# Designing a nanobody against a bacterial integrase core domain protein

Target, integrase core domain protein: MHKLGLKGIRRNKRKYSSYKGTIGKIAPNLIHRDFFAPMPNMKWHTDITEFHLNGEKLYLSPILDGCGGDIVAYSISKHPDMDLVMTMLDKAFVKETALNNCTFHTDQGCQYQNPQYQRALKLQGITQSMSRKGNSMDDV

Starting nanobody, numbered sequentially: QVQLQESGGGLVQPGGSLRLSCAASGTSSIFLLMGWYRQAPGKERELVASIFELGLASYAESVEGRFTISRDNVKNTLYLQMNSLKPEDTAMYYCRDEIRGSWGQGTQVTVSS

In silico complex, binder last:
């Protein structure tokens, strides 16, 4: 509905703005080594990435596959809420249908503890995994 | 494994131009959020520009209007067009895959007065 009202306004030109370089919530994580998998759709992980554009915060929720670091799907929104993560899942489940041997890892964010999220994973046969807070050396 | 390799640096006079390239390999998937950073001697590495998959870009104030970030998703290559270069732009320039956390090795840009 609303997207039809936006179609054709003007597309194409890249917008620019003063950007203060605050993509600082994307941190290297030692868990990268633990998430590599020899085959696609065996290990997925996600984390919400905050970035700034035109003085606004945006949130990016990508699914990374442990085999080769491929991006399975992603969503973007002004709010780091359930809609952000559920849209991400909807896009992923359109593309991938044989996920009964997949482990999907996250932190302990409230979005991932939500029954709606957990039911969506269970319906696909996905095993949910969450990190625990490690010592300070394991955190970024 | 994602691998990033920068090129296109060099010595240039003030007011000149350079175009940096960052070739990305090691995955067939898209590069969702990419950035250019720079580090001058004795300084912290700082974000210069970033670009989202759909072409939406952001710039540091110090380079806005002079630098243009772009990408070619067919070649998996990130670009930084640097115009009106100043001595203050002298630094090692790095590309980064912001989602996977991968860095390139860097390419030196030197603007001599």
């Amino acid at each position: 509905m609303h997207k039809l009202g936006l179609k054709g306004i003007r597309r194409n030109k890249r917008k620019y703005s003063s950007y203060k370089g605050t993509i600082g919530k994307i941190a290297p994580n030692l868990i990268h080594r633990d998430f590599f998998a020899p085959m696609p759709n065996m290990k997925w992980h996600t984390d919400i990435t905050e970035f700034h554009l035109n003085g606004e915060k945006l949130y990016l929720s990508p699914i990374l596959d442990g085999c080769g670091g491929d991006i399975v799907a992603y969503s973007i929104s002004k709010h780091p809420d359930m809609d952000l993560v559920m849209t991400m899942l909807d896009k992923a489940f359109v593309k991938e249908t044989a996920l009964n041997n997949c482990t999907f890892h996250t932190d302990q964010g409230c979005q991932y503890q939500n029954p709606q999220y957990q039911r969506a994973l269970k319906l696909q046969g996905i095993t949910q995994s969450m990190s625990r807070k490690g010592n300070s050396m394991d955190d970024v | 494994q994602v691998q990033l390799q920068e090129s296109g640096g060099g010595l240039v006079q003030p007011g000149g131009s350079l175009r940096l390239s960052c070739a990305a390999s090691g995955t067939s998937s898209i590069f969702l959020l990419m950035g250019w950073y720079r580090q001058a001697p004795g300084k912290e590495r700082e974000l210069v520009a970033s670009i989202f998959e759909l072409g939406l870009a952001s710039y540091a104030e110090s380079v806005e209007g002079r630098f243009t970030i772009s990408r070619d998703n067919v070649k998996n290559t990130l670009y930084l067009q640097m115009n009106s270069l100043k001595p203050e732009d002298t630094a090692m320039y790095y590309c980064r895959d912001e989602i996977r956390g991968s860095w390139g090795q860097g390419t030196q840009v030197t603007v001599s007065s």

All structures and binding outcomes here are computed predictions, not measurements.

## Tyrosine 59 to phenylalanine, arginine 100 to glutamine

Problem: How does the binder fare without a CDR2 hydroxyl and a CDR3 charge?

Solution: The calculation disfavors this variant, so the starting design remains the parent sequence. Binder Tyr59 has no stable contact, whereas Arg100 hydrogen-bonds to the backbone of target Gly69 and rests against target Ile71. Losing these contacts may be the cost, but the variant cannot be placed reliably.

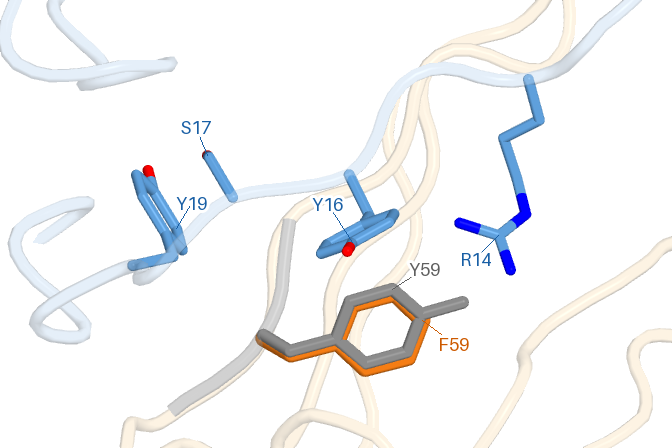
Tyrosine 59 to phenylalanine, overlaid on the parent pose near target Arg14, Tyr16 and Tyr19, with the old side chain gray, the new orange and target residues blue. These views use one predicted model apiece and draw its polar contacts as dashes; the text goes by what most predictions agree on, which may be fewer bonds.

## Leucine 32 to tryptophan, tyrosine 59 to glutamate

Problem: What do a large CDR1 ring and a CDR2 acid do?

Solution: They are strongly disfavored, and no dependable pose emerges. Binder Leu32 sits against target Leu60, Ile71 and Tyr74, a hydrophobic patch that tryptophan may fit poorly. The new charge could also contribute.

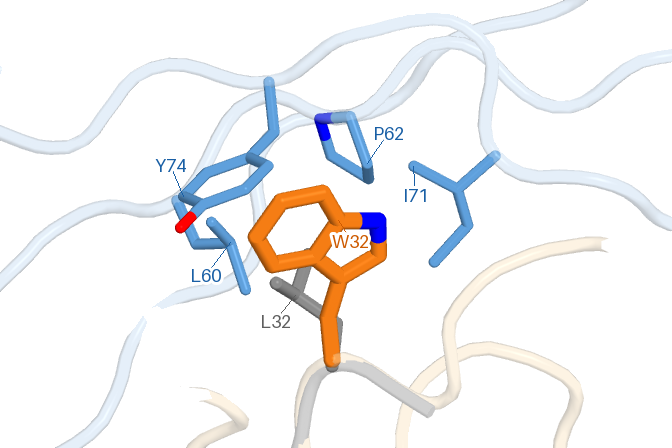
Leucine 32 to tryptophan, overlaid on the parent pose beside target Leu60, Ile71 and Tyr74.

## Serine 50 to arginine, glutamate 98 to arginine

Problem: What follows from adding positive charge to CDR2 and CDR3?

Solution: The calculation strongly disfavors it. Neither original residue contacts the target consistently, and the variant's placement is uncertain, so contacts do not explain the result.

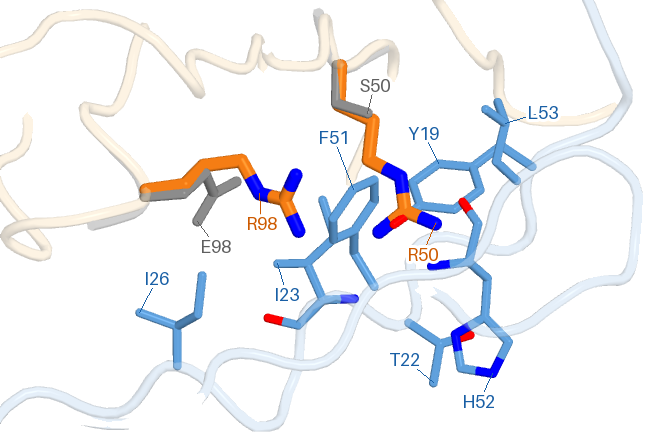
Serine 50 and glutamate 98 to arginine, overlaid on the parent pose with target Tyr19, Phe51 and Leu53.

## Leucine 32 to tyrosine, leucine 56 to methionine

Problem: What happens when leucines in CDR1 and CDR2 are replaced together?

Solution: This variant is heavily disfavored and has no trustworthy pose. In the parent sequence, Leu32 meets the hydrophobic patch and Leu56 meets target Leu53. A polar-tipped ring or a more flexible chain may match these surfaces less well.

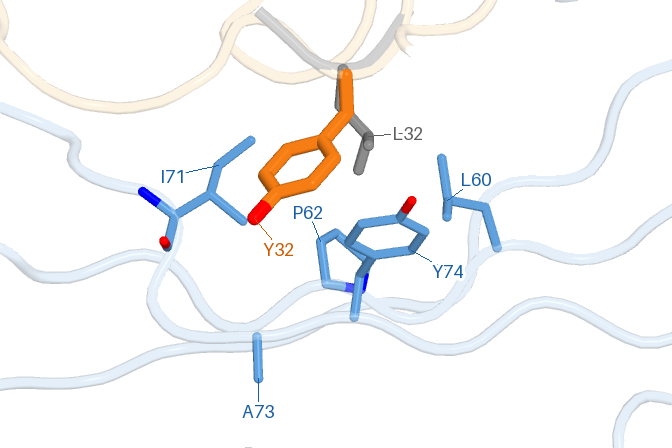
Leucine 32 to tyrosine, overlaid on the parent pose near target Leu60, Ile71 and Tyr74.

## Serine 58 to aspartate, isoleucine 99 to valine

Problem: How do a CDR2 acid and a shorter CDR3 side chain compare?

Solution: The calculation favors them, and both enter the parent sequence. Binder Ser58 only grazes target His52 and Leu53, while Asp58 lies against Leu53 and hydrogen-bonds to the backbone of target Asn54. Binder Val99 keeps isoleucine's contacts with target Pro62 and Leu64 but loses Leu60.

The pose moves, costing binder Ser29 its packing against target Asp70 and its hydrogen bond to the target Ile71 backbone. Carboxylates accept hydrogen bonds well, so Asp58 may outweigh these losses, though neither change is tested alone.

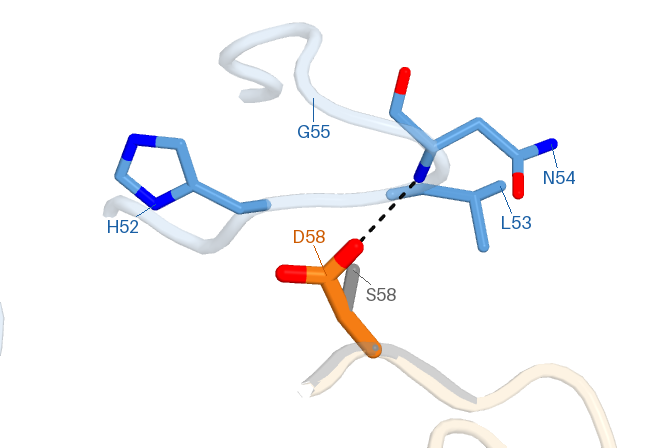
Serine 58 to aspartate near target His52, Leu53 and Asn54, with the old binder overlaid on the new pose.

## Leucine 32 to phenylalanine, aspartate 58 to glycine

Problem: What comes of adding a CDR1 ring while removing a CDR2 side chain?

Solution: The pair is strongly disfavored, leaving the pose uncertain. Glycine has no side chain to take over aspartate's contacts with target Leu53 and Asn54, and phenylalanine may suit the hydrophobic patch less well than leucine.

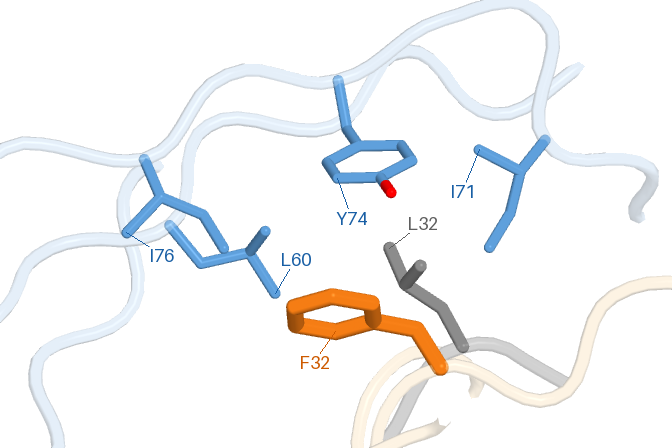
Leucine 32 to phenylalanine beside target Leu60, Ile71, Tyr74 and Ile76.

## Glutamate 53 to tyrosine, valine 99 to leucine

Problem: How do larger residues in CDR2 and CDR3 fare?

Solution: The calculation disfavors them by a wide margin and finds no reliable pose. Binder Glu53 hydrogen-bonds to target Tyr74, and Val99 touches target Pro62 and Leu64. Tyrosine may break that bond, and leucine, which branches farther from the backbone, may pack differently.

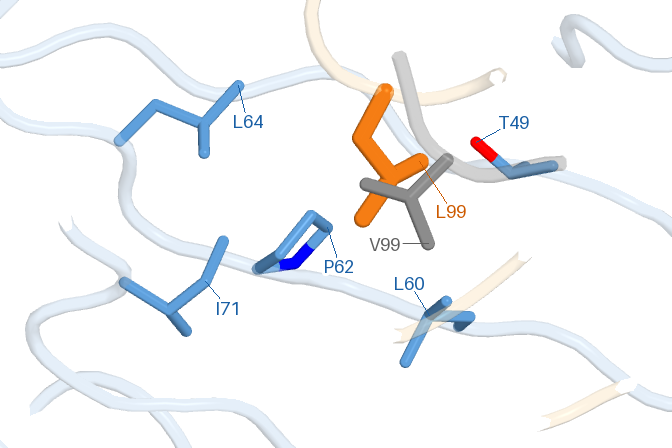
Valine 99 to leucine near target Leu60, Pro62 and Leu64.

## Serine 28 to threonine, serine 29 to leucine

Problem: What is the effect of enlarging two neighboring CDR1 serines?

Solution: This variant is favored and becomes the parent sequence. Binder Ser29 only brushes target Asp70, whereas Leu29 packs against it. Binder Thr28 loses serine's faint contact with target Gly68, Gly69 and Asp70.

As the pose adjusts, binder Thr27 loses a hydrogen bond to the target Gly68 backbone, and binder Phe52 leaves target Leu60. Leucine's longer reach plausibly compensates, but its effect is not isolated.

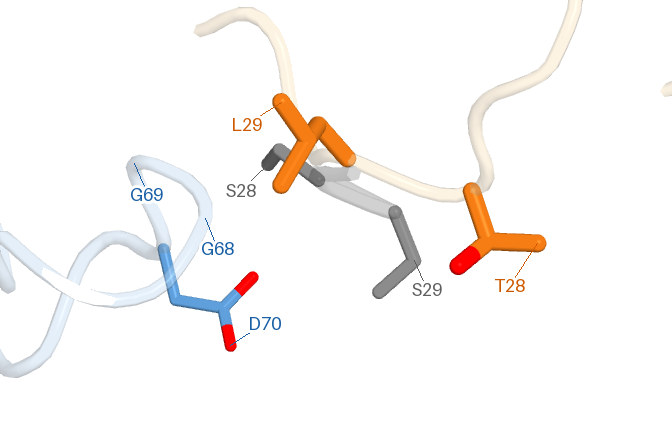
Serine 28 to threonine and serine 29 to leucine beside target Gly68, Gly69 and Asp70.

## Leucine 29 to asparagine, phenylalanine 52 to glycine

Problem: What if CDR1 and CDR2 both become less hydrophobic?

Solution: The calculation strongly disfavors the result and cannot place it confidently. Glycine removes the ring that meets target Phe51, Tyr74 and Ile76, probably leaving a gap. Asparagine may also weaken the packing against target Asp70.

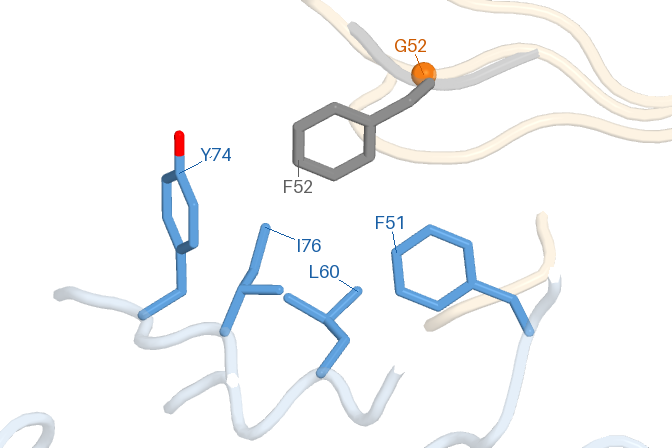
Phenylalanine 52 to glycine, overlaid on the parent pose near target Phe51, Tyr74 and Ile76.

## Methionine 34 to leucine, phenylalanine 52 to leucine

Problem: How does leucine serve at these CDR1 and CDR2 positions?

Solution: The calculation favors the pair, and both changes carry forward. Binder Leu52 keeps target Phe51 but gives up Tyr74 and Ile76, while position 34 has no lasting contact before or after. In the binder's framework, Tyr37 gains a hydrogen bond to target Arg14. The benefit may therefore be indirect, and could come from either change.

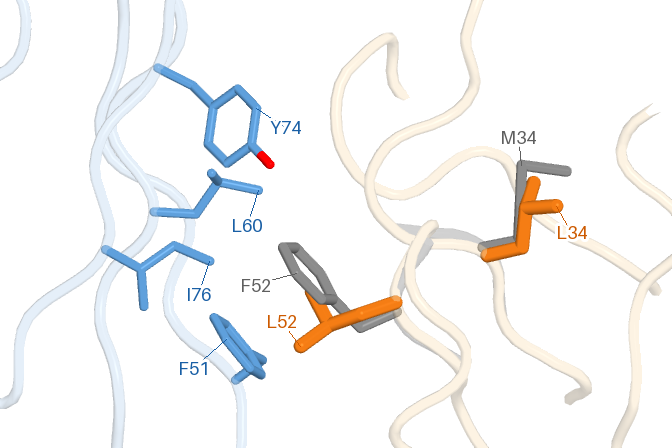
Methionine 34 and phenylalanine 52 to leucine, with target Phe51, Tyr74 and Ile76.

## Leucine 32 to methionine, valine 99 to methionine

Problem: What do unbranched side chains do in CDR1 and CDR3?

Solution: They are heavily disfavored, with no convincing pose. Binder Leu32 and Val99 together cover target Leu60, Pro62, Leu64, Ile71 and Tyr74. Methionine is also hydrophobic, which suggests that shape or rigidity matters at one or both sites.

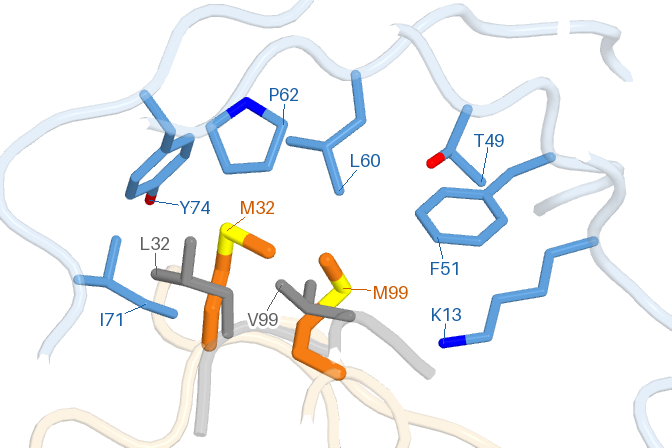
Leucine 32 and valine 99 to methionine near target Leu60, Pro62, Ile71 and Tyr74.

## Arginine 96 to glutamine, glutamate 98 to tyrosine

Problem: What happens when two CDR3 charges are removed?

Solution: The calculation strongly disfavors this variant. In the parent sequence, Glu98 now packs against target Arg14 and forms a salt bridge with it. Neutral Tyr98 instead meets target Lys13 through packing and a backbone hydrogen bond. Binder Gln96 loses arginine's light touch on target Asn12 and Arg14.

The binder shifts: its Glu44 reaches target Arg10, but its Leu32 leaves target Leu60 and its Tyr37 loses the bond to target Arg14. The new contacts apparently cannot replace those lost.

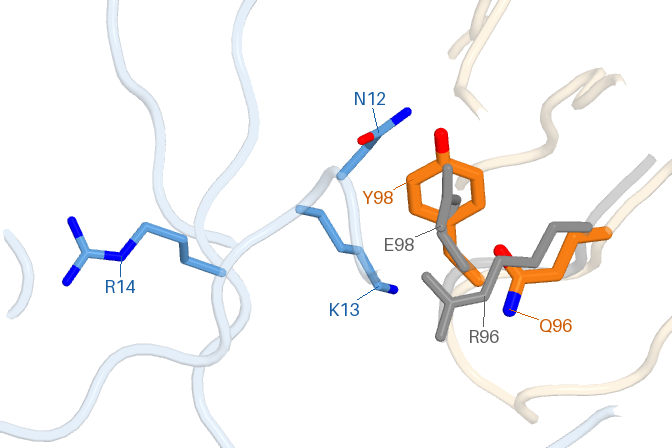
Arginine 96 to glutamine and glutamate 98 to tyrosine beside target Asn12, Lys13 and Arg14.

## Isoleucine 30 to leucine, arginine 96 to histidine

Problem: How do altered CDR1 branching and a CDR3 histidine fare?

Solution: Together they are strongly disfavored. Binder Leu30 packs against target Ile71, which isoleucine only skims, while His96 loses the marginal contacts with target Asn12 and Arg14. These small differences do not explain so large a drop.

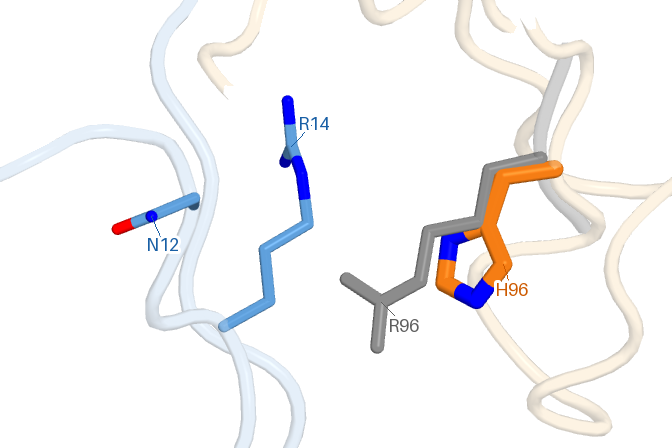
Arginine 96 to histidine near target Asn12 and Arg14.

## Leucine 52 to asparagine, arginine 96 to phenylalanine

Problem: What results from a CDR2 amide and a CDR3 ring?

Solution: The calculation heavily disfavors them and yields no dependable pose. Polar asparagine is probably a poorer partner than leucine for target Phe51. Binder Arg96 may also matter more than its faint contacts suggest.

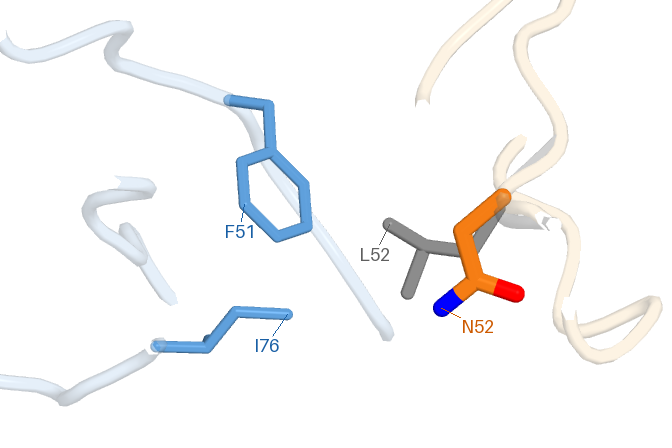
Leucine 52 to asparagine, overlaid on the parent pose near target Phe51 and Ile76.

## Leucine 32 to phenylalanine, leucine 52 to isoleucine

Problem: What if these CDR1 and CDR2 residues change shape but stay hydrophobic?

Solution: The variant is strongly disfavored. In a shifted pose, binder Phe32 keeps target Leu60 and Tyr74 and adds Phe51 and Ile76, but loses Ile71. Binder Ile52 keeps target Phe51 and adds Leu53. Touching more residues need not mean fitting better, and the shift or the loss of target Ile71 may be costly.

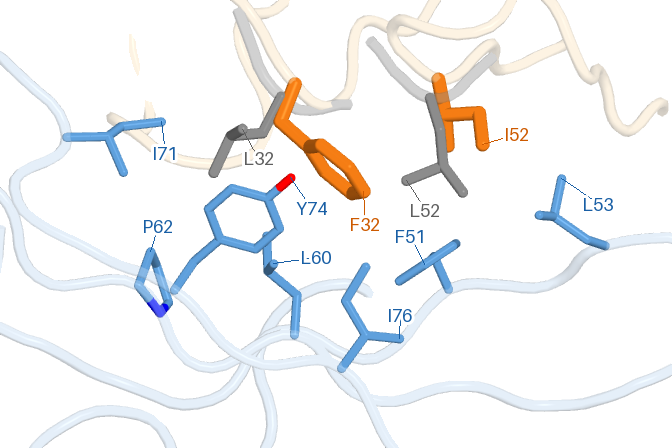
Leucine 32 to phenylalanine and leucine 52 to isoleucine with target Phe51, Leu53, Leu60, Ile71 and Tyr74.

## What this target wants from a binder

The best design, strongly favored over the start by the calculation: QVQLQESGGGLVQPGGSLRLSCAASGTTLIFLLLGWYRQAPGKERELVASILELGLADYAESVEGRFTISRDNVKNTLYLQMNSLKPEDTAMYYCRDEVRGSWGQGTQVTVSS

It carries Thr28, Leu29, Leu34, Leu52, Asp58 and Val99, and its interface is predicted with moderate confidence.

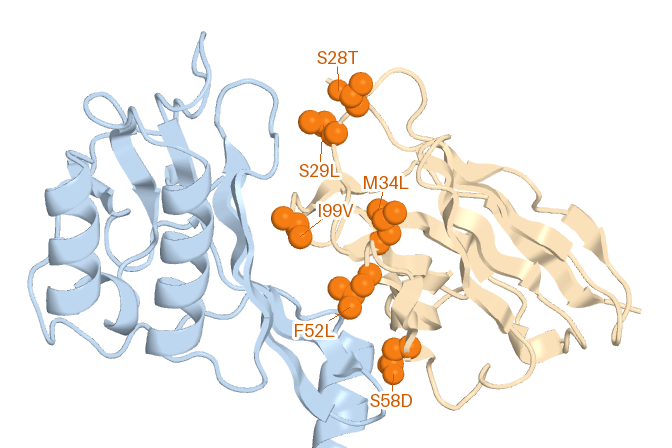
The final complex, with the target pale blue, the binder pale orange and side chains that differ from the start as orange spheres.

The predictions favor branched, nonaromatic side chains against the target's hydrophobic surface. Binder Leu32 meets target Leu60, Ile71 and Tyr74; Leu33 and Leu52 meet target Phe51; Leu56 meets target Leu53; and Val99 meets target Pro62 and Leu64. Binder Leu29 and Trp103 add packing against target Asp70 and Asn12, respectively.

They also favor polar partners for the target's loops: binder Asp58 and Arg100 for the backbones of target Asn54 and Gly69, and binder Glu98 and Tyr37 for target Arg14.

Because the changes come in pairs, blame at any one position is tentative. Still, the predictions argue against aromatics or methionine at binder position 32, glycine, asparagine or isoleucine at 52, leucine or methionine at 99, and replacing Arg96 or Glu98.